Side-chain changes in a nanobody designed against a putative RNA binding protein

The target was a putative RNA binding protein from Gammaproteobacteria, or possibly a single domain of it. The site lay across helices and their adjoining loops, and it mixed nonpolar side chains with charged ones, most of them acidic. The binder was a nanobody (VHH) of 123 residues. All structures and changes in binding described here were computed, not measured.

Target sequence: MPTLNNSQKRHLKALAHHRKPVVIIGAGGLTPAVMHEILLALDHHELVKIRINTEEREDREAMIVEICEAAEATLVQRIGHIATLFRRNLDSPRIELP

Starting nanobody: QVQLVESGGGVVQPGRSLRLSCAASGFTFRTSLMGWYRQAPGKQRELVASIFRGGKYISYADSVKGRFTISRDNSKNTMYLQMNSLKPEDTAVYYCARWTSRGPPELGGYDYWGQGTQVTVSS

In silico complex, binder last:
Amino acid sequence: MPTLNNSQKRHLKALAHHRKPVVIIGAGGLTPAVMHEILLALDHHELVKIRINTEEREDREAMIVEICEAAEATLVQRIGHIATLFRRNLDSPRIELP
Amino acid sequence: QVQLVESGGGVVQPGRSLRLSCAASGFTFRTSLMGWYRQAPGKQRELVASIFRGGKYISYADSVKGRFTISRDNSKNTMYLQMNSLKPEDTAVYYCARWTSRGPPELGGYDYWGQGTQVTVSS
């Protein structure tokens, strides 16, 4: 997993502030189809928000760990049910990092 | 090199059980999302069950829910499919598959497949 320094995380949080979640994980939970949607979003945007509609905070945190490991993505921020993920598209970079 | 070897198939009567195994090598099994697919004659390959690295997140096709159980033993690099209450419509070649974040999107992210093991359910 690529590690982001504090300046890079701050930059990404600022960029993500006004973005809307592009993937919603609902009653069906975490599945390969959901992972595929997340990967497509990361390839397109590098920085994405996902909404995880589970009631227990512990379940959301565990799911985020699984998502980040499977997608090889970095967790930038989690606020409530929204997780902000980053993964560099090495073939077609979108976001400049400080 | 990645290898996935399925075993445990056979010919059984309806209502019986089989347990499939998938022995994995050539990659870090314990961190991989894995799945079982099946392909019946003349039909497209379909996802039967999937299991994430920690074993907590599991999904099943509706046609097998309550009858099939996927599991994994990360210390043995092996994935299993316990198939109970088998029906003739479960007849197919069963494949284990490895998912990766860098797998081809047109294949749903699964980039390696085993050779398959035949399961035949007939009276």

Numbering ran sequentially along each chain, with no antibody scheme. At the start, the binder's CDR1 touched target Pro32, while CDR2 spanned the surface from target Leu30 and Met35 to the helix bearing Asp59, Met63, Glu66 and Glu69. CDR3 met target Met35, His36, Leu39, Ala70 and Ala71. Each trial made one mutation in the best design so far, called the template, and was judged against it.

The first trial changed Arg53 to Gln in CDR2, and computed binding went up. The arginine had lain against target Glu66 and Glu69, forming a salt bridge with Glu66. The glutamine still rested on Glu66, but made hydrogen bonds to its backbone and to Glu69, and the backbone of binder Gly54 gained a hydrogen bond to Glu66 as well. A positive charge might seem the natural partner for glutamates, yet the shorter, neutral amide apparently let the loop fit the helix better. The Gln53 variant became the template.

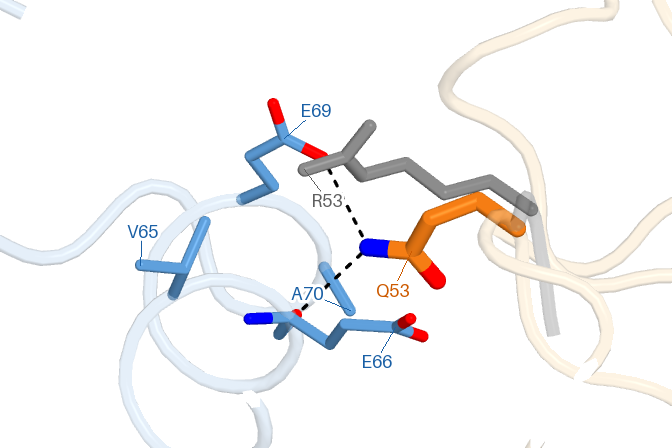
Arg53 to Gln beside target Glu66 and Glu69, with the old side chain in gray, the new one in orange and target residues in blue. Only one of the repeated predictions is pictured each time, with dashes for its possible hydrogen bonds; the description keeps to bonds found in a majority of the models.

Tyr57 to Arg, also in CDR2, was predicted to be deleterious. The tyrosine had nestled against target Leu30, Met63 and Glu66 and hydrogen-bonded to the backbone of Asp59 and Met63. The arginine variant could not be placed reliably, so its contacts were unknown. Although acidic residues were near, a flexible, charged chain was probably a poor substitute for a flat ring over leucine and methionine.

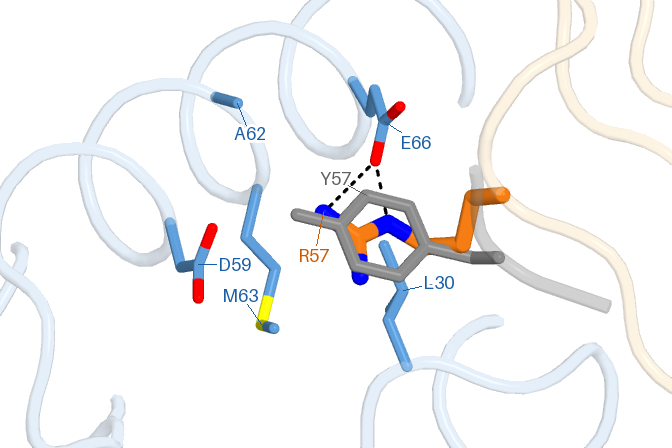
Tyr57 to Arg, shown with target Leu30, Asp59, Met63 and Glu66.

With Phe52 to Val in CDR2, computed binding went down sharply. The phenylalanine had covered target Leu30, Thr31 and Met35, and no dependable structure emerged for the variant. Valine is also hydrophobic, but it is short and branches close to the backbone, so it probably could not span the same surface. The template kept Phe52.

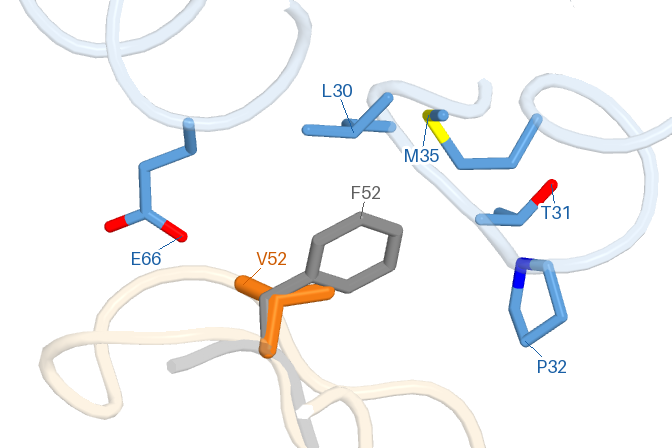
Phe52 to Val overlaid on the template's pose, near target Leu30, Thr31 and Met35.

The mutation of Tyr110 to Arg in CDR3 was predicted to be strongly deleterious. The tyrosine had only grazed target Pro32, and the variant's position on the target was uncertain. So light a contact did not explain so large a loss. One possibility was that the ring helped hold CDR3 in shape, as aromatic residues often do in nanobodies.

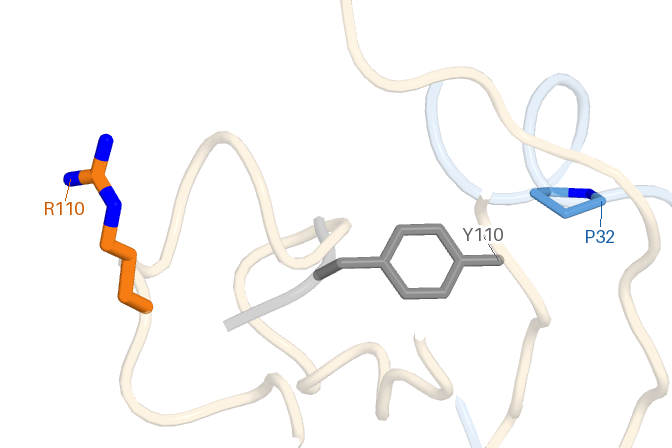
Tyr110 to Arg overlaid on the template's pose, next to target Pro32.

Computed binding also went down when the fifth trial changed Tyr57 to Val. The modelling left the valine's contacts unresolved, but such a small side chain was unlikely to reach across target Leu30, Met63 and Glu66 as the tyrosine had. Taken with the arginine result, this suggested that size and shape mattered here, and that being nonpolar was not enough.

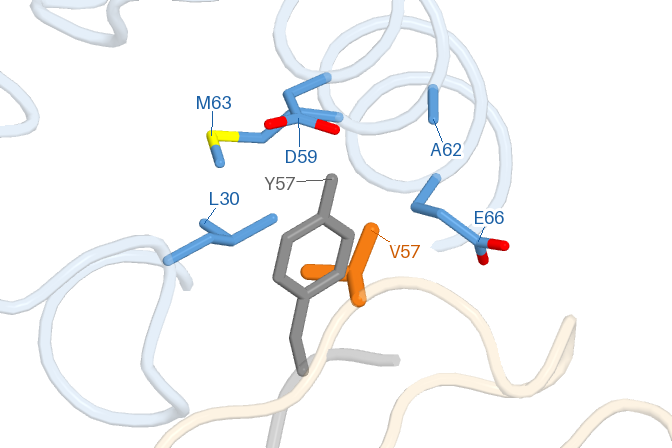
Tyr57 to Val among target Leu30, Ala62, Met63 and Glu66.

In CDR1, Thr31 to Asn was predicted to be deleterious. Both side chains merely brushed target Glu69, so the contacts offered no explanation. Threonine and asparagine are both small and polar, but they favor different backbone conformations, which may have affected the loop. Thr31 stayed.

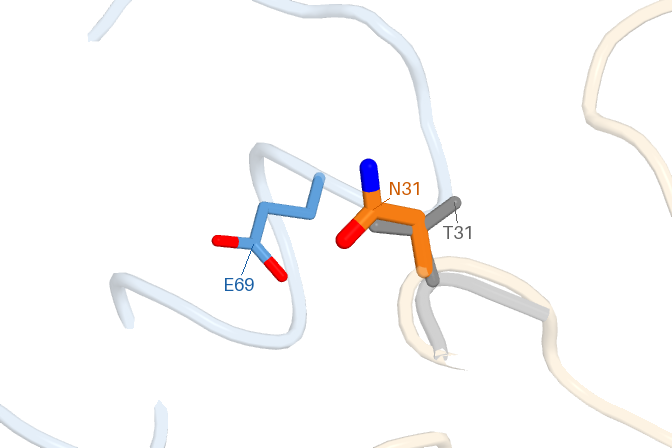
Thr31 to Asn beside target Glu69.

Changing Ser101 to Leu in CDR3 sent computed binding down. The serine had sat against target Leu39 and Ala71, whereas the leucine variant had no well-defined placement. Nonpolar neighbors can make a larger hydrophobic residue look attractive, but extra bulk helps only where there is room for it, and this spot may already have been full.

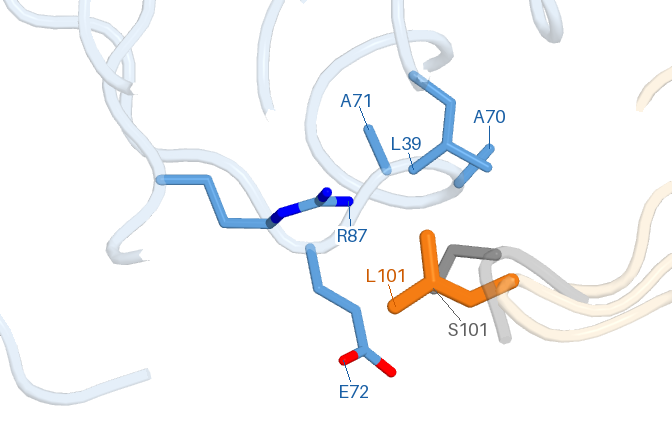
Ser101 to Leu, with target Leu39, Ala70 and Ala71.

At the next position in CDR3, Arg102 to Tyr was predicted to be highly deleterious. In the template, the arginine formed a salt bridge with target Glu72 while lying close to the positive charge of target Arg87. No trustworthy arrangement was found for the variant. Tyrosine would remove both the attraction and the repulsion, so either the attraction counted for more or the rigid ring fitted badly.

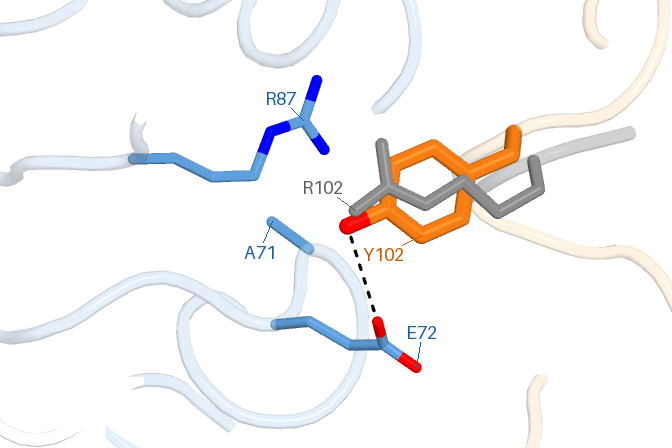
Arg102 to Tyr near target Ala71, Glu72 and Arg87.

The ninth trial changed Arg102 to Gln, and computed binding went down, though less steeply than with tyrosine. The new contacts again could not be established. Glutamine keeps some of arginine's length and its ability to donate hydrogen bonds, which may have softened the loss, but it cannot form a salt bridge with target Glu72. The same exchange had raised computed binding at binder position 53, a reminder that a substitution's effect depends on its surroundings.

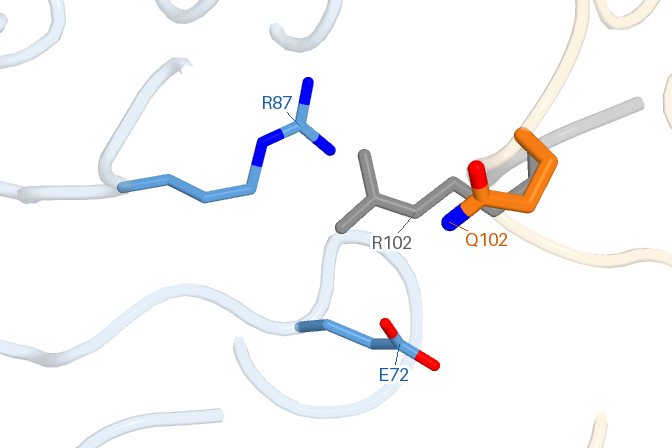
Arg102 to Gln, shown with target Glu72 and Arg87.

Computed binding went far down with Ser101 to Asp. The variant lacked a reliable bound structure, but the serine's place against target Leu39 and Ala71 suggested a reason. A carboxylate there would have to shed water beside nonpolar groups, and it might also be repelled by nearby target Glu72.

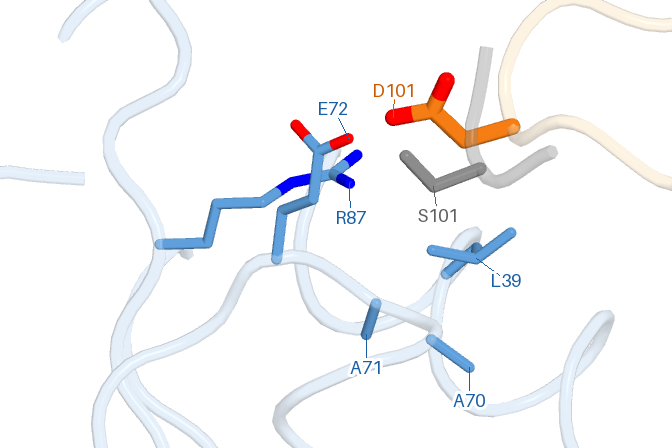
Ser101 to Asp overlaid on the template's pose, near target Leu39, Ala71 and Glu72.

Ser101 to Val was likewise predicted to be deleterious, although less so than aspartate. The valine kept the serine's contacts with target Leu39 and Ala71 and reached Glu72 too, while binder Arg102 no longer lay close to target Arg87. These changes looked favorable and did not account for the result. The branched side chain may have strained the loop, since touching more of a target need not mean fitting it better.

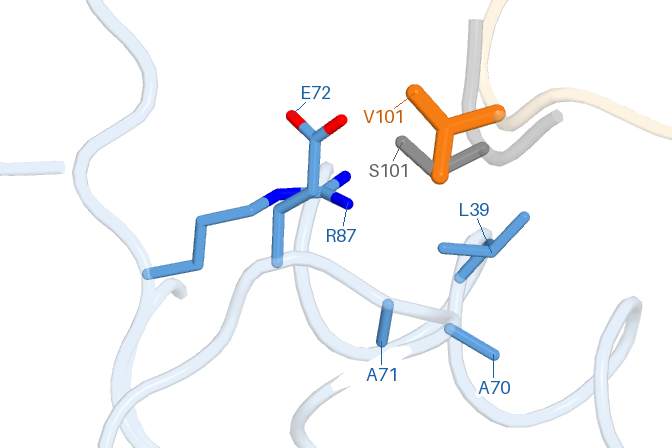
Ser101 to Val among target Leu39, Ala71, Glu72 and Arg87.

When the twelfth trial changed Arg102 to Ser, computed binding went down by a wide margin. The variant could not be positioned with confidence, but serine has neither the charge nor the reach to replace the salt bridge with target Glu72. An aromatic ring, an amide and a small hydroxyl had now all fared worse than arginine, which pointed to a preference for a long, positive side chain despite target Arg87.

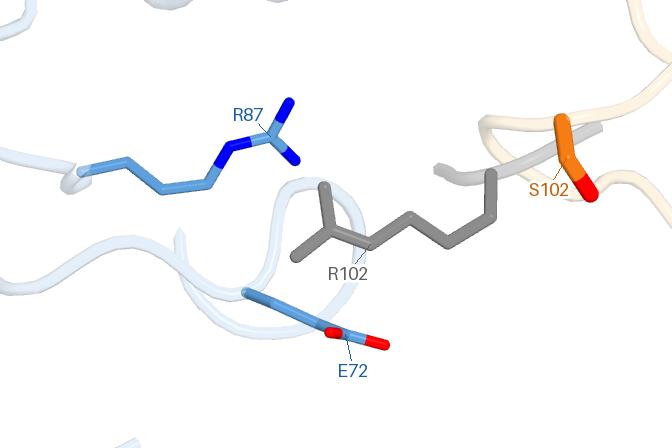
Arg102 to Ser overlaid on the template's pose, with target Glu72 and Arg87.

Arg30 to Phe, in the binder's CDR1, was predicted to be severely deleterious. The arginine had made no lasting contact with the target, and the variant's placement was unclear, so the interface gave no reason for the loss. A bulky hydrophobic ring at a probably exposed position might have drawn the loop into another shape.

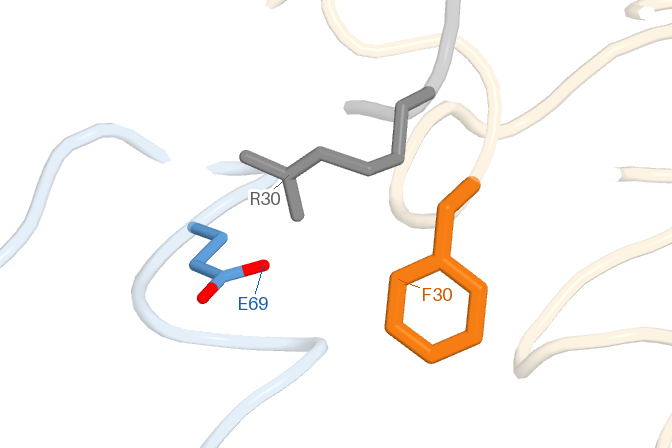
Binder Arg30 to Phe, shown with target Glu69.

With Ser101 to Ile, computed binding went down. Whether the isoleucine kept the serine's contacts with target Leu39 and Ala71 could not be determined. Leucine, valine, isoleucine and aspartate are all larger than serine, so limited room was the simplest reading of the series, with charge perhaps adding to the cost of aspartate. The template retained Ser101.

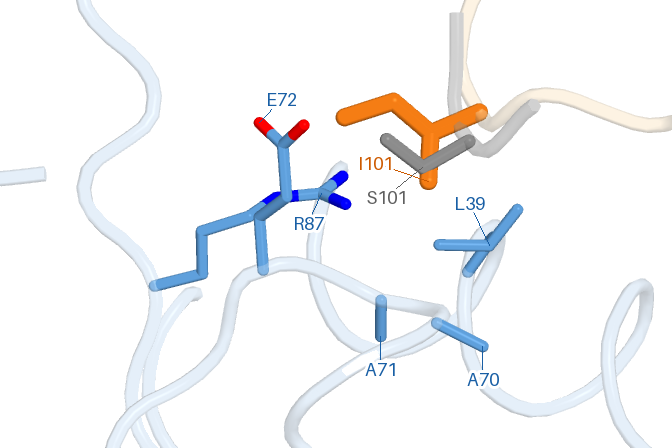
Ser101 to Ile beside target Leu39, Ala70 and Ala71.

The fifteenth trial changed Tyr57 to Phe in CDR2 and was predicted to be strongly beneficial. Removing the hydroxyl gave up the hydrogen bonds to the backbone of target Asp59 and Met63. The ring, however, stayed against Leu30, Met63 and Glu66 and now met Ala62 as well. A buried hydroxyl must leave its water partners behind, and its new hydrogen bonds do not always repay that cost. Phenylalanine probably avoided this penalty and settled more snugly, while keeping the ring that arginine and valine had lacked. Phe57 joined Gln53 in the template.

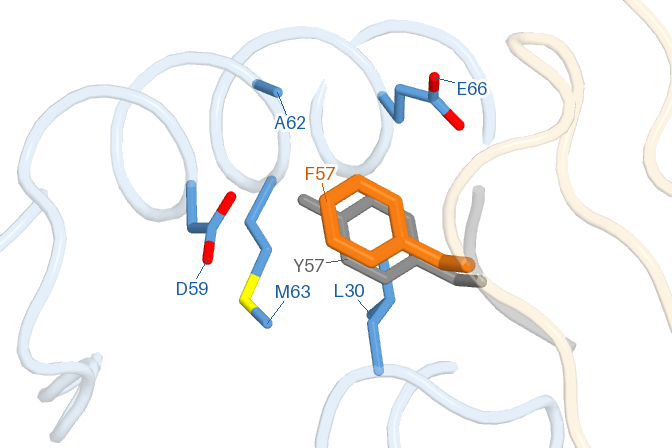
Tyr57 to Phe among target Leu30, Asp59, Ala62, Met63 and Glu66.

Leu33 to Pro in CDR1 sent computed binding up. The leucine had made only glancing contact with target Pro32 and Met35, whereas the proline rested on target Ala70. Elsewhere, binder Phe52 lost its contact with target Glu66, and a backbone hydrogen bond between binder Gln53 and Glu66 dropped out, although the glutamine still bonded to that residue in the resulting complex. The new nonpolar contact, perhaps helped by proline's stiffening of the backbone, appeared to outweigh these losses. Pro33 was carried forward.

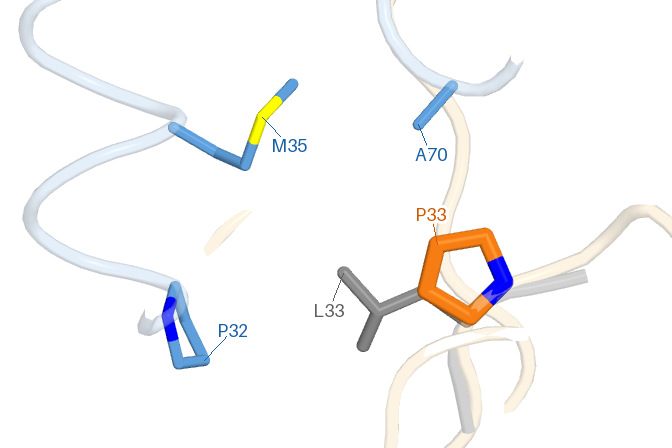
Leu33 to Pro, with target Pro32, Met35 and Ala70.

On this template, Trp99 to Asn in CDR3 drove computed binding steeply down. The tryptophan had spread over target Met35, Leu39 and Ala70, but the asparagine scarcely reached Leu39. Other contacts were lost too: binder Thr31 left target Glu69, binder Ser101 left Leu39, and binder Pro105 left His36. A new contact between binder Leu47 and target Pro32 did not compensate. The large indole ring seemed both to cover a hydrophobic patch and to set how the nanobody sat on the target, and it was kept.

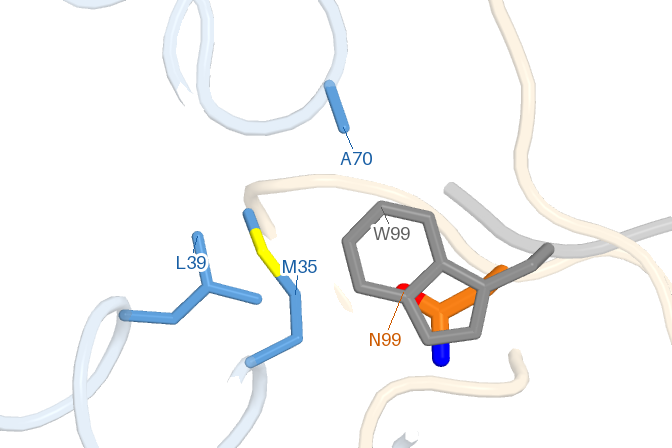
Trp99 to Asn near target Met35, Leu39 and Ala70.

Arg30 to Ala in the binder's CDR1 was predicted to be neutral. Neither residue engaged the target consistently. The arginine therefore seemed dispensable, and the loss with phenylalanine, though seen on an earlier template, more likely came from adding the ring than from removing the charge. The template was left unchanged.

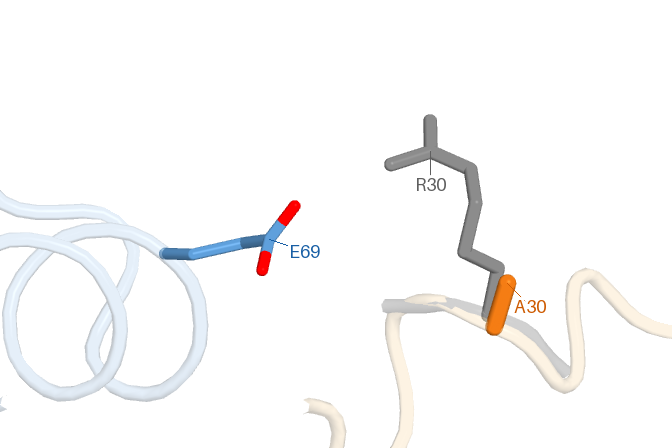
Binder Arg30 to Ala, shown with target Glu69.

The best design overall combined Arg53 to Gln, Tyr57 to Phe and Leu33 to Pro. Its computed binding was far above that of the start, and its interface was predicted with confidence.

Final nanobody: QVQLVESGGGVVQPGRSLRLSCAASGFTFRTSPMGWYRQAPGKQRELVASIFQGGKFISYADSVKGRFTISRDNSKNTMYLQMNSLKPEDTAVYYCARWTSRGPPELGGYDYWGQGTQVTVSS

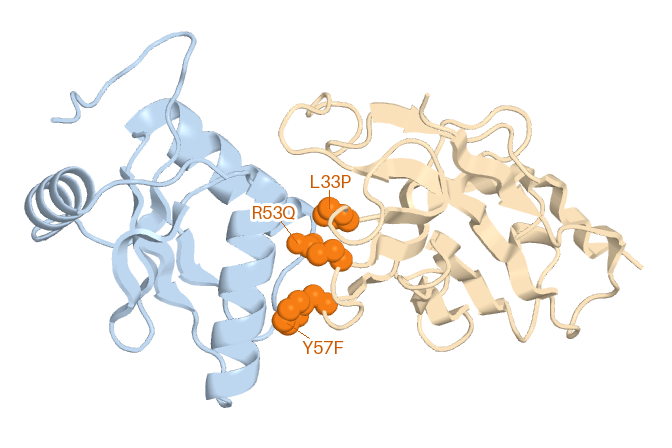
The whole final complex, with the target in pale blue, the binder in pale orange and the side chains that differ from the start as orange spheres.

Against this target, the predictions favored an interface carried by aromatic side chains on nonpolar surface. Binder Phe52 covered target Leu30, Thr31 and Met35; binder Phe57 lay on target Leu30, Ala62, Met63 and Glu66; and binder Trp99 spanned target Met35, Leu39 and Ala70. Along the acidic helix, they favored a neutral amide at binder position 53, hydrogen-bonding to target Glu66 and Glu69. Binder Lys56 kept a salt bridge with target Asp59, though its contribution was never tested. Compact residues were preferred at binder positions 31, 33 and 101, namely threonine, proline and serine. Arginine was preferred at 102, even though its salt bridge with target Glu72 was not among the final design's contacts.

The predictions weighed against shrinking the rings at binder positions 52, 57 and 99, putting a hydroxyl or a positive charge at 57, and adding bulk or negative charge at 101. They also disfavored neutral replacements for Arg102, arginine in place of Tyr110, and phenylalanine at binder position 30, where the original residues at the last two sites had little or no contact with the target.